# Designing a minibinder against a carboxymuconolactone decarboxylase family protein

The target is a carboxymuconolactone decarboxylase family protein from Pseudomonadota.

Target sequence: MARTTALKPEQVPADSKPTLDAFTKNIGFTPNMMAAFAQSPIAFNAWATLLGSLSKTLDVKTRDSIGLAVSEVNGCNYCLTVHSFTAEHMAKLPADEIILARKGHANDPKRDAAVQFARKVT

Starting binder sequence: YKDKVKRKIRADKEFLRSLIEEEDDDERKEALKNMRSAIDDLEEFVDSLDDDDDDEEILKFIQQTLAMVAVNLIV

Computed backbone of the complex, before any changes:
Amino acid sequence: MARTTALKPEQVPADSKPTLDAFTKNIGFTPNMMAAFAQSPIAFNAWATLLGSLSKTLDVKTRDSIGLAVSEVNGCNYCLTVHSFTAEHMAKLPADEIILARKGHANDPKRDAAVQFARKVT
Amino acid sequence: YKDKVKRKIRADKEFLRSLIEEEDDDERKEALKNMRSAIDDLEEFVDSLDDDDDDEEILKFIQQTLAMVAVNLIV
């Protein structure tokens, strides 16, 4: 199974399709990396389950702030782009808060502690 | 990078095991078990990867989610 090849919707494994379709609907497009991840249905669906559980307990501002901080440490420019987009448009984080999150900080003390901890365990 | 993600998986699983053991609320306990089961599936996937670096960005997304899980578990 070739990870580097972009996949069309009809090439997605049946077990991954509901999850991939939901993700695509949510963000408006299918990232090539998500299509590649979807080639492993058990793992892709497990990842989606974790993300869904997190959305019930962590607010969107905190999730995007963590994503920005961890992506900065990992050097994942793709991840930074996605989280910057969702932080601005969905979480409504001000630009200065997005910059703080990339540095591992936040103005809200609870969010700041969460972001710093996430960065430390990365 | 694969080894780093495997260490994070182990750490999250140990943390979850302790929390599941101590949790009395059935609804929260089930949520913790669901997270444990999903992490088990991710571990199996990571273990199945060759030493091919093509999967590095997927591994970064997995590790990122594991960090969010760790934060969630301490709140």
């Amino acid at each position: 199974m070739a990870r580097t090849t972009a996949l069309k919707p009809e090439q997605v494994p049946a077990d991954s399709k509901p999850t991939l379709d939901a993700f695509t609907k949510n963000i408006g497009f299918t990232p090539n990396m998500m299509a590649a991840f979807a080639q492993s249905p058990i793992a892709f669906n497990a990842w989606a389950t974790l993300l869904g559980s997190l959305s019930k307990t962590l607010d969107v501002k905190t999730r995007d702030s963590i994503g920005l901080a961890v992506s900065e440490v990992n050097g994942c420019n793709y991840c930074l782009t996605v989280h910057s987009f969702t932080a601005e448009h969905m979480a409504k984080l001000p630009a200065d808060e997005i910059i703080l999150a990339r540095k591992g900080h936040a103005n809200d003390p609870k969010r700041d502690a969460a972001v710093q901890f996430a960065r430390k365990v990365t | 990078y694969k080894d780093k993600v495997k260490r994070k998986i182990r750490a999250d699983k140990e943390f979850l095991r302790s929390l599941i053991e101590e949790e009395d609320d059935d609804e929260r306990k089930e949520a913790l078990k669901n997270m444990r089961s999903a992490i088990d599936d991710l571990e199996e996937f990571v273990d199945s990867l060759d030493d091919d670096d093509d999967d590095e960005e997927i591994l970064k997304f997995i590790q990122q989610t594991l960090a969010m899980v760790a934060v969630n578990l301490i709140v």

Every structure and every effect on binding described here comes from computation, not experiment.

## Helix 2 and the far end of helix 3

The first design makes two replacements in the binder, F45→L and I74→F. F45, on helix 2, rests against target F37, S40 and A43, while I74, on helix 3, meets target F117. With both changes, the complex is predicted to form about as readily. Each new side chain keeps the same partners, suggesting that either an aromatic or an aliphatic group fits. The starting binder remains the current lead.

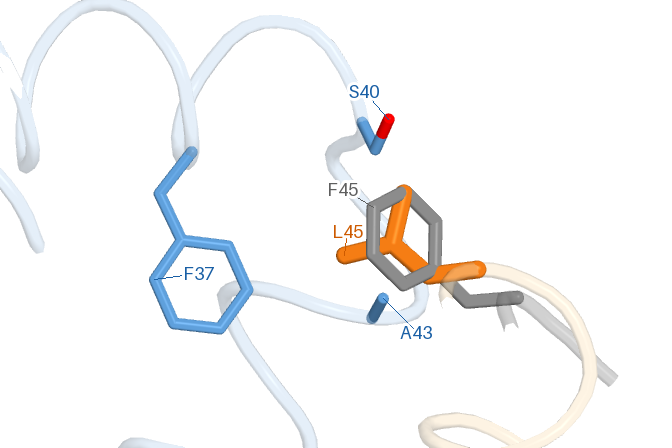
F45→L beside target F37, S40 and A43, with the old side chain gray, the new one orange and target residues blue. Dashes in these pictures mark polar contacts in a single prediction; the description keeps to bonds found in a majority of the models.

Q63→S shortens a helix 3 side chain that hydrogen-bonds to target N74 and T122. The takeaway is that predicted binding holds steady, so Q63 stays. Serine only grazes target V70 and N74. The lost bonds may be worth little, as often happens when water can take their place.

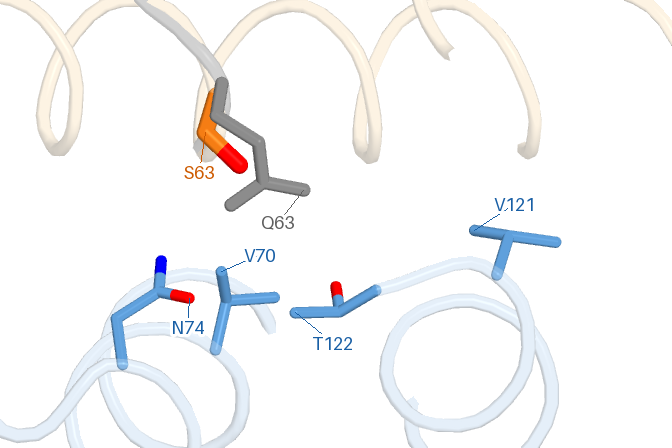
Q63→S with target V70, N74, V121 and T122.

Let's talk about A70→F with I74→L. Binder A70 scarcely reaches target F117, which I74 contacts. The pair leaves modelled binding essentially unchanged and is dropped. F70 covers target F117 and V121, and L74 retains the F117 contact, but binder V69 parts from target L54, perhaps offsetting the gain.

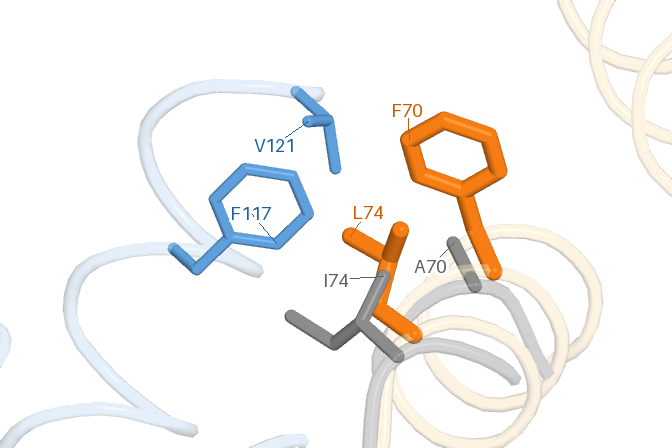
A70→F and I74→L with target F117 and V121.

Next, F45→Y revisits the position facing target F37, S40 and A43, while V69→I changes a neighbor of target L50 and L54. As for predicted binding, it is little affected, and the current lead stands. Both residues keep their partners, so the added hydroxyl and extra carbon seem to find nothing useful.

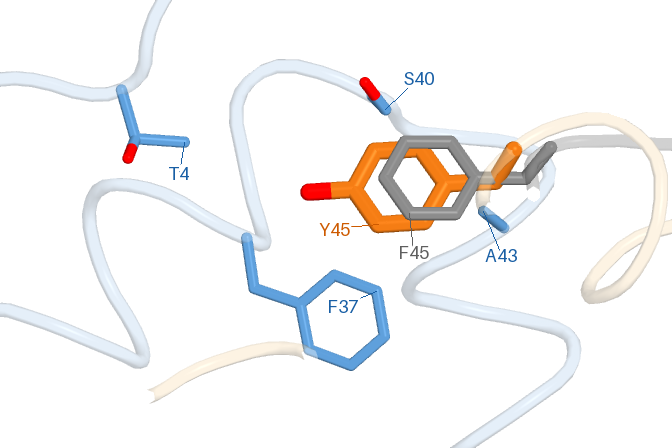
F45→Y with target T4, F37, S40 and A43.

Alone, F45→L alters that same contact with target F37, S40 and A43. It is expected to leave the binder about as potent as the current lead, and is not kept. Leucine reaches all three residues, and binder D41 picks up target A46. The aromatic ring appears dispensable.

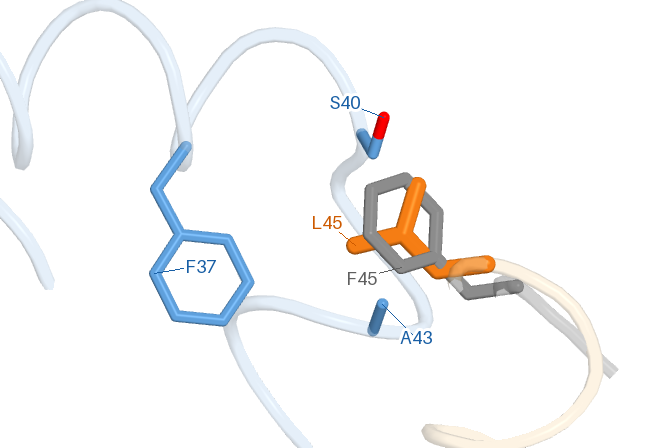
F45→L with target F37, S40 and A43.

## Along helix 3

D55→G removes a binder side chain that has no consistent target partner. Upon this replacement, the modelled complex forms about as readily, and D55 stays. Glycine finds no partner either, which probably explains the indifference.

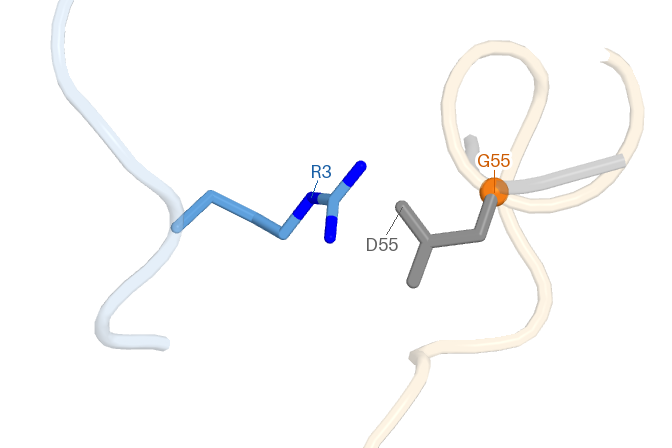
D55→G with target R3.

F61→M comes with V71→M. Binder F61 nestles among target M33, M34, W47, Y78 and C79, and V71 among target I66, A114, F117 and A118. The takeaway is roughly level predicted binding, so neither is adopted. M61 touches target M33, F37 and W47, while M71 loses target I66. Fresh contacts from binder E57 and K60 may compensate for the reduced packing.

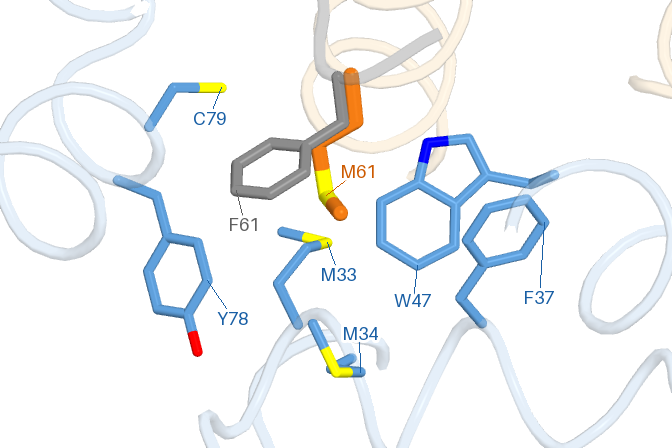
F61→M with target M33, M34, F37, W47, Y78 and C79.

Now consider E57→I and N72→D, near opposite ends of the helix. E57 only brushes target M33 and Y78, while N72 lies against target L54 and T57 and hydrogen-bonds to the latter. The pair helps predicted binding greatly, and this design becomes the current lead.

I57 settles against target M33 and Y78, whose hydrophobic surfaces plausibly suit isoleucine better than charged glutamate. D72 preserves the bond to target T57 and adds contact with target L58, while binder T65 reaches target L51. Because the replacements arrive together, neither can claim the gain alone.

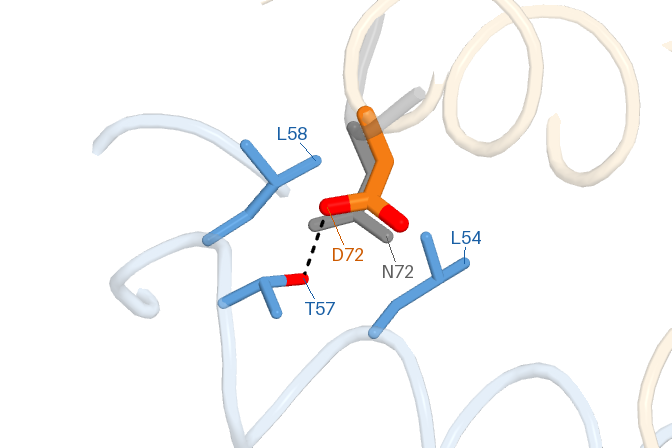
N72→D with target L54, T57 and L58.

## Around target N74 and H83

K60→Y and Q64→R alter the middle of helix 3. In the current lead, K60 touches target C76, and Q64 contacts target V70 and C79 while hydrogen-bonding to target S71 and H83. With this pair, predicted binding suffers, and both are discarded.

Y60 bonds to the backbone of target N74 and lies along target C76 and C79. R64 touches target G67 and H83 but loses glutamine's hydrogen bonds. A long, charged side chain may be hard to accommodate there, although the tyrosine could also be responsible.

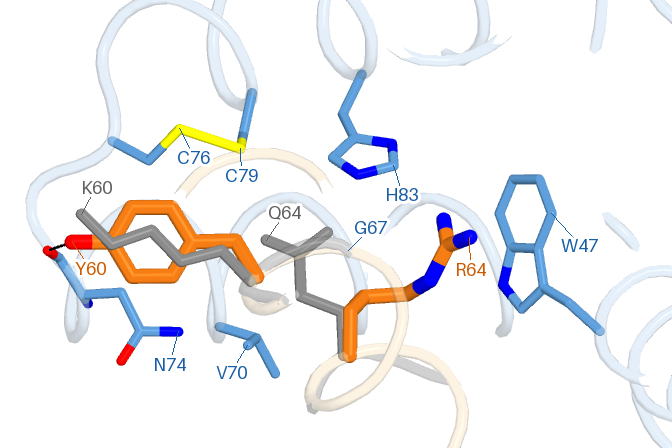
Q64→R and K60→Y with target G67, V70, N74, C76, C79 and H83.

Y1→M replaces the binder's first residue, which sits in a loop and hydrogen-bonds to target N74. The prediction is a more potent binder, so this becomes the current lead. Methionine hardly meets target N74, while binder K60 gains contact with target C79. The benefit belongs to this single replacement, but the contacts do not clearly explain it.

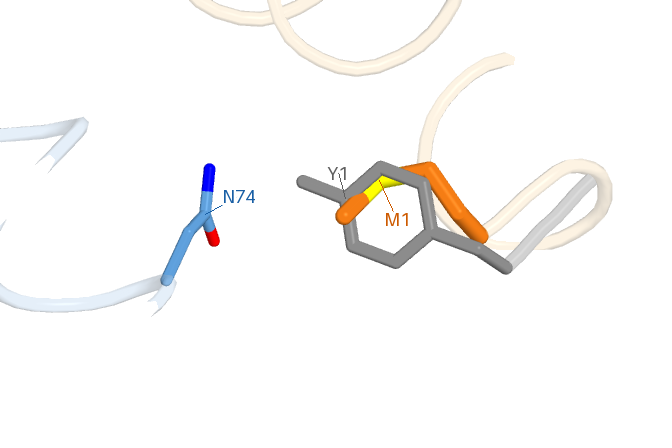
Y1→M with target N74.

## The target surface from M33 to L58

D54→I and I58→M sit near the start of helix 3, where D54 just grazes target M1 and I58 leans on target A36 and F37. Upon these replacements, the complex is predicted to form about as readily, and the current lead stays. I54 reaches target M33 and A36, and M58 adds target M33. Binder L42 loses target A46, however, so the changes may cancel.

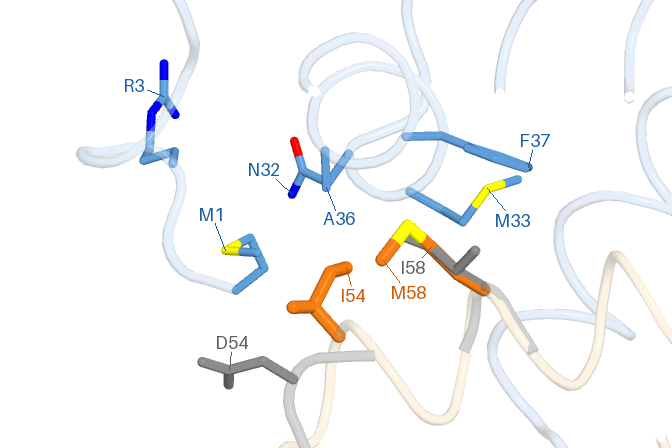
I58→M and D54→I with target M1, M33, A36 and F37.

Another design combines K8→S, F45→V and M68→L. K8, on helix 1, bonds to the backbone of target V121 and touches target T122. F45 faces target F37, S40 and A43, and M68 meets target L54, R63 and I66. Here the takeaway is that computed binding changes little, so none is retained.

S8 loses the hydrogen bond, V45 contacts target I42 and A43, and L68 adds target L58. Gains and losses elsewhere also suggest a trade, which could hide individual effects.

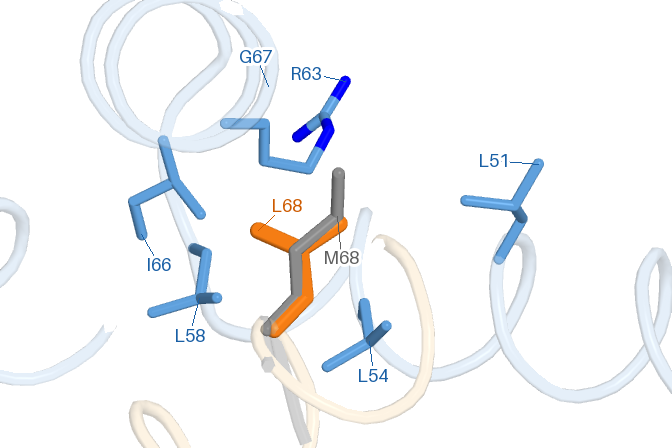
M68→L with target L54, L58, R63 and I66.

Let's turn to M35→L with D72→N. M35, on helix 2, touches target L50 and S53, while D72 contacts target L54, T57 and L58. The pair hurts predicted binding and is set aside. L35 no longer reaches target L50, and N72 packs less against target T57 while still bonding to it. The result fits a preference for methionine's reach, aspartate's charge or both, without separating them.

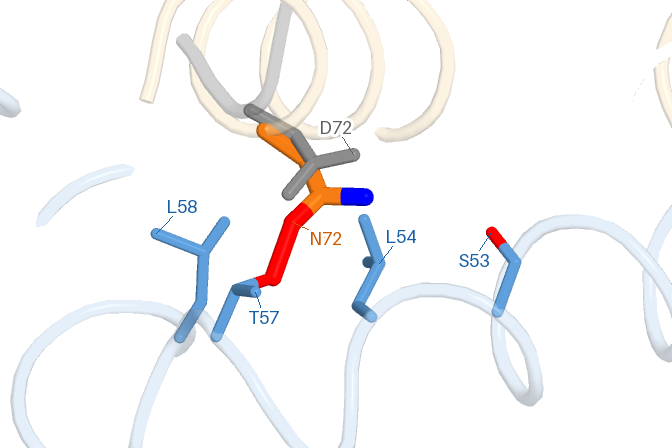
D72→N with target S53, L54, T57 and L58.

## The center of the interface and its edges

A31→T, D47→A and Q64→A come together. Binder A31 and D47, on helix 2, have no lasting target contacts, whereas Q64 touches target V70 and C79 and bonds to target S71 and H83. For this combination, predicted binding improves, and all three enter the current lead.

T31 meets target S53, binder A47 still has no partner, and A64 keeps only target V70. Burying a polar group costs its interactions with water, so glutamine's bonds may not repay that cost. A small residue suiting position 64 would also fit the arginine result, though neither design isolates it.

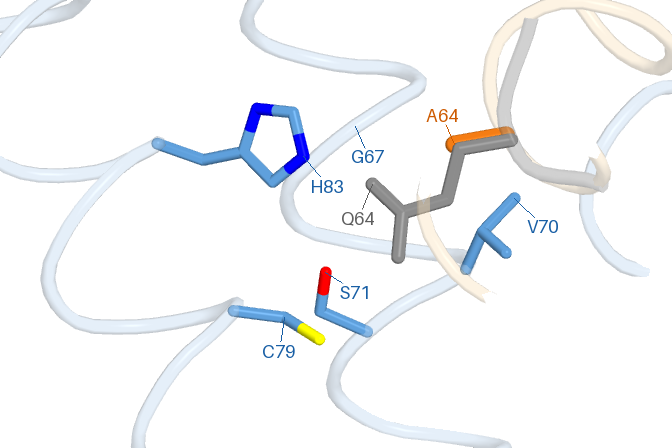
Q64→A with target G67, V70, S71, C79 and H83.

I58→K, T65→S and A67→G all lie on helix 3. I58 contacts target A36 and F37, and A67 meets target A118. T65 hydrogen-bonds to target W47 and packs against it and target L50 and L51. Together, the replacements are expected to make the binder far less potent, so the current lead stands.

K58 bonds to target S40 but loses target A36 and brings charge beside target F37. S65 loses the hydrogen bond and most packing, and G67 leaves target A118. Thinner hydrophobic contact is a likely cause, perhaps compounded by glycine loosening the helix.

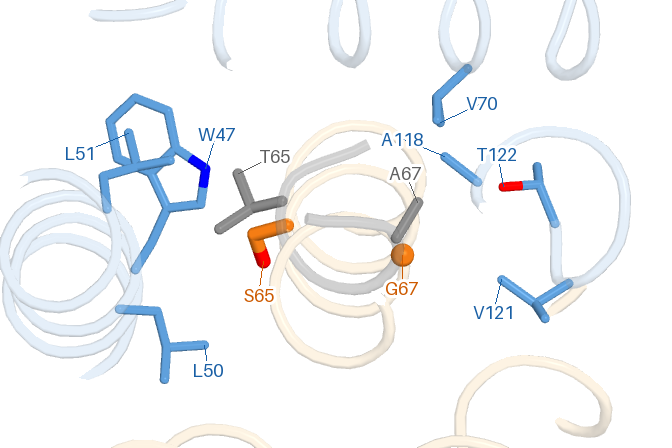
T65→S and A67→G with target W47, L50, L51, A118, V121 and T122.

D54→M is paired with V75→Q. Binder D54 now touches target A36, while V75, in the terminal loop, has no regular partner. Upon these replacements, the modelled complex forms more readily, and both are kept. M54 spreads across target N32, M33 and A36, while Q75 only skims target T57, L58 and K110.

Methionine's flexible reach may help. Hydrophobicity alone is a less convincing explanation, since the earlier design with isoleucine here brings no predicted gain, though both designs include another replacement.

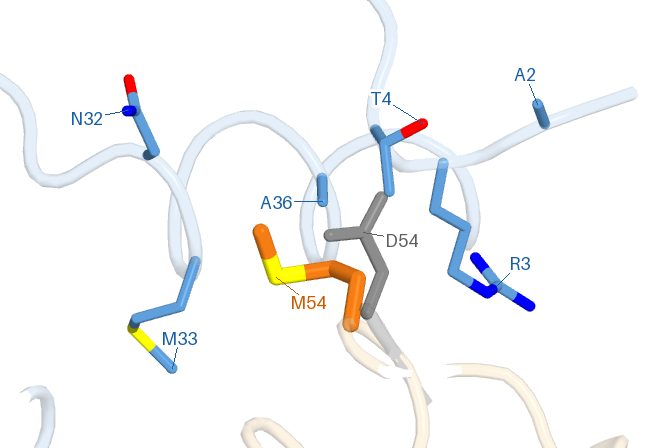
D54→M with target N32, M33 and A36.

## What this target wants from a binder

The best design overall carries Y1→M, A31→T, D47→A, D54→M, E57→I, Q64→A, N72→D and V75→Q. It is predicted to bind far better than the starting binder, and its interface is modelled with confidence.

Final binder sequence: MKDKVKRKIRADKEFLRSLIEEEDDDERKETLKNMRSAIDDLEEFVASLDDDDMDEIILKFIQATLAMVAVDLIQ

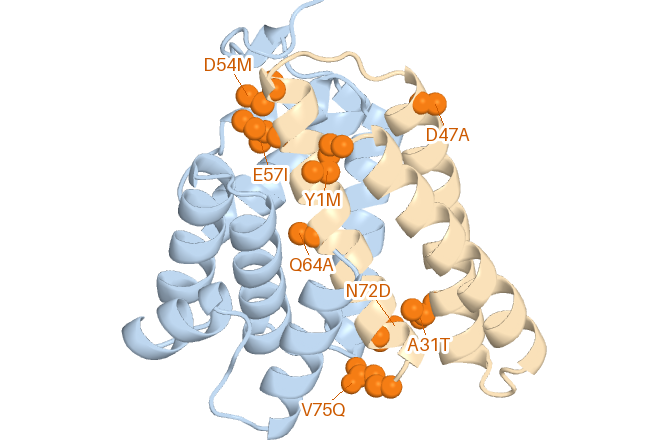
The final complex, with the target pale blue, the binder pale orange and side chains that differ from the start as orange spheres.

The predictions favor a broad hydrophobic face built from binder helices 2 and 3. Binder M54, I57, I58 and F61 cover the region around target M33, A36, F37 and Y78. Binder M35, L42, T65 and V69 follow the target helix bearing W47, L50 and L54, while binder M68, V71 and I74 extend the contact toward target I66 and F117.

The favored designs keep hydrogen bonds from binder T65 to target W47 and from binder D72 to target T57. The best also has a small alanine at 64, threonine at 31 and methionine at 1, the only replacement whose predicted benefit is isolated. Binder positions 45 and 74 accept several largely hydrophobic side chains, and position 63 tolerates serine.

The predictions argue against combining tyrosine at 60 with arginine at 64, or leucine at 35 with asparagine at 72. They argue most strongly against putting lysine at 58 while trimming 65 and 67. Overall, they favor preserving close hydrophobic packing over keeping every hydrogen bond or simply adding bulk.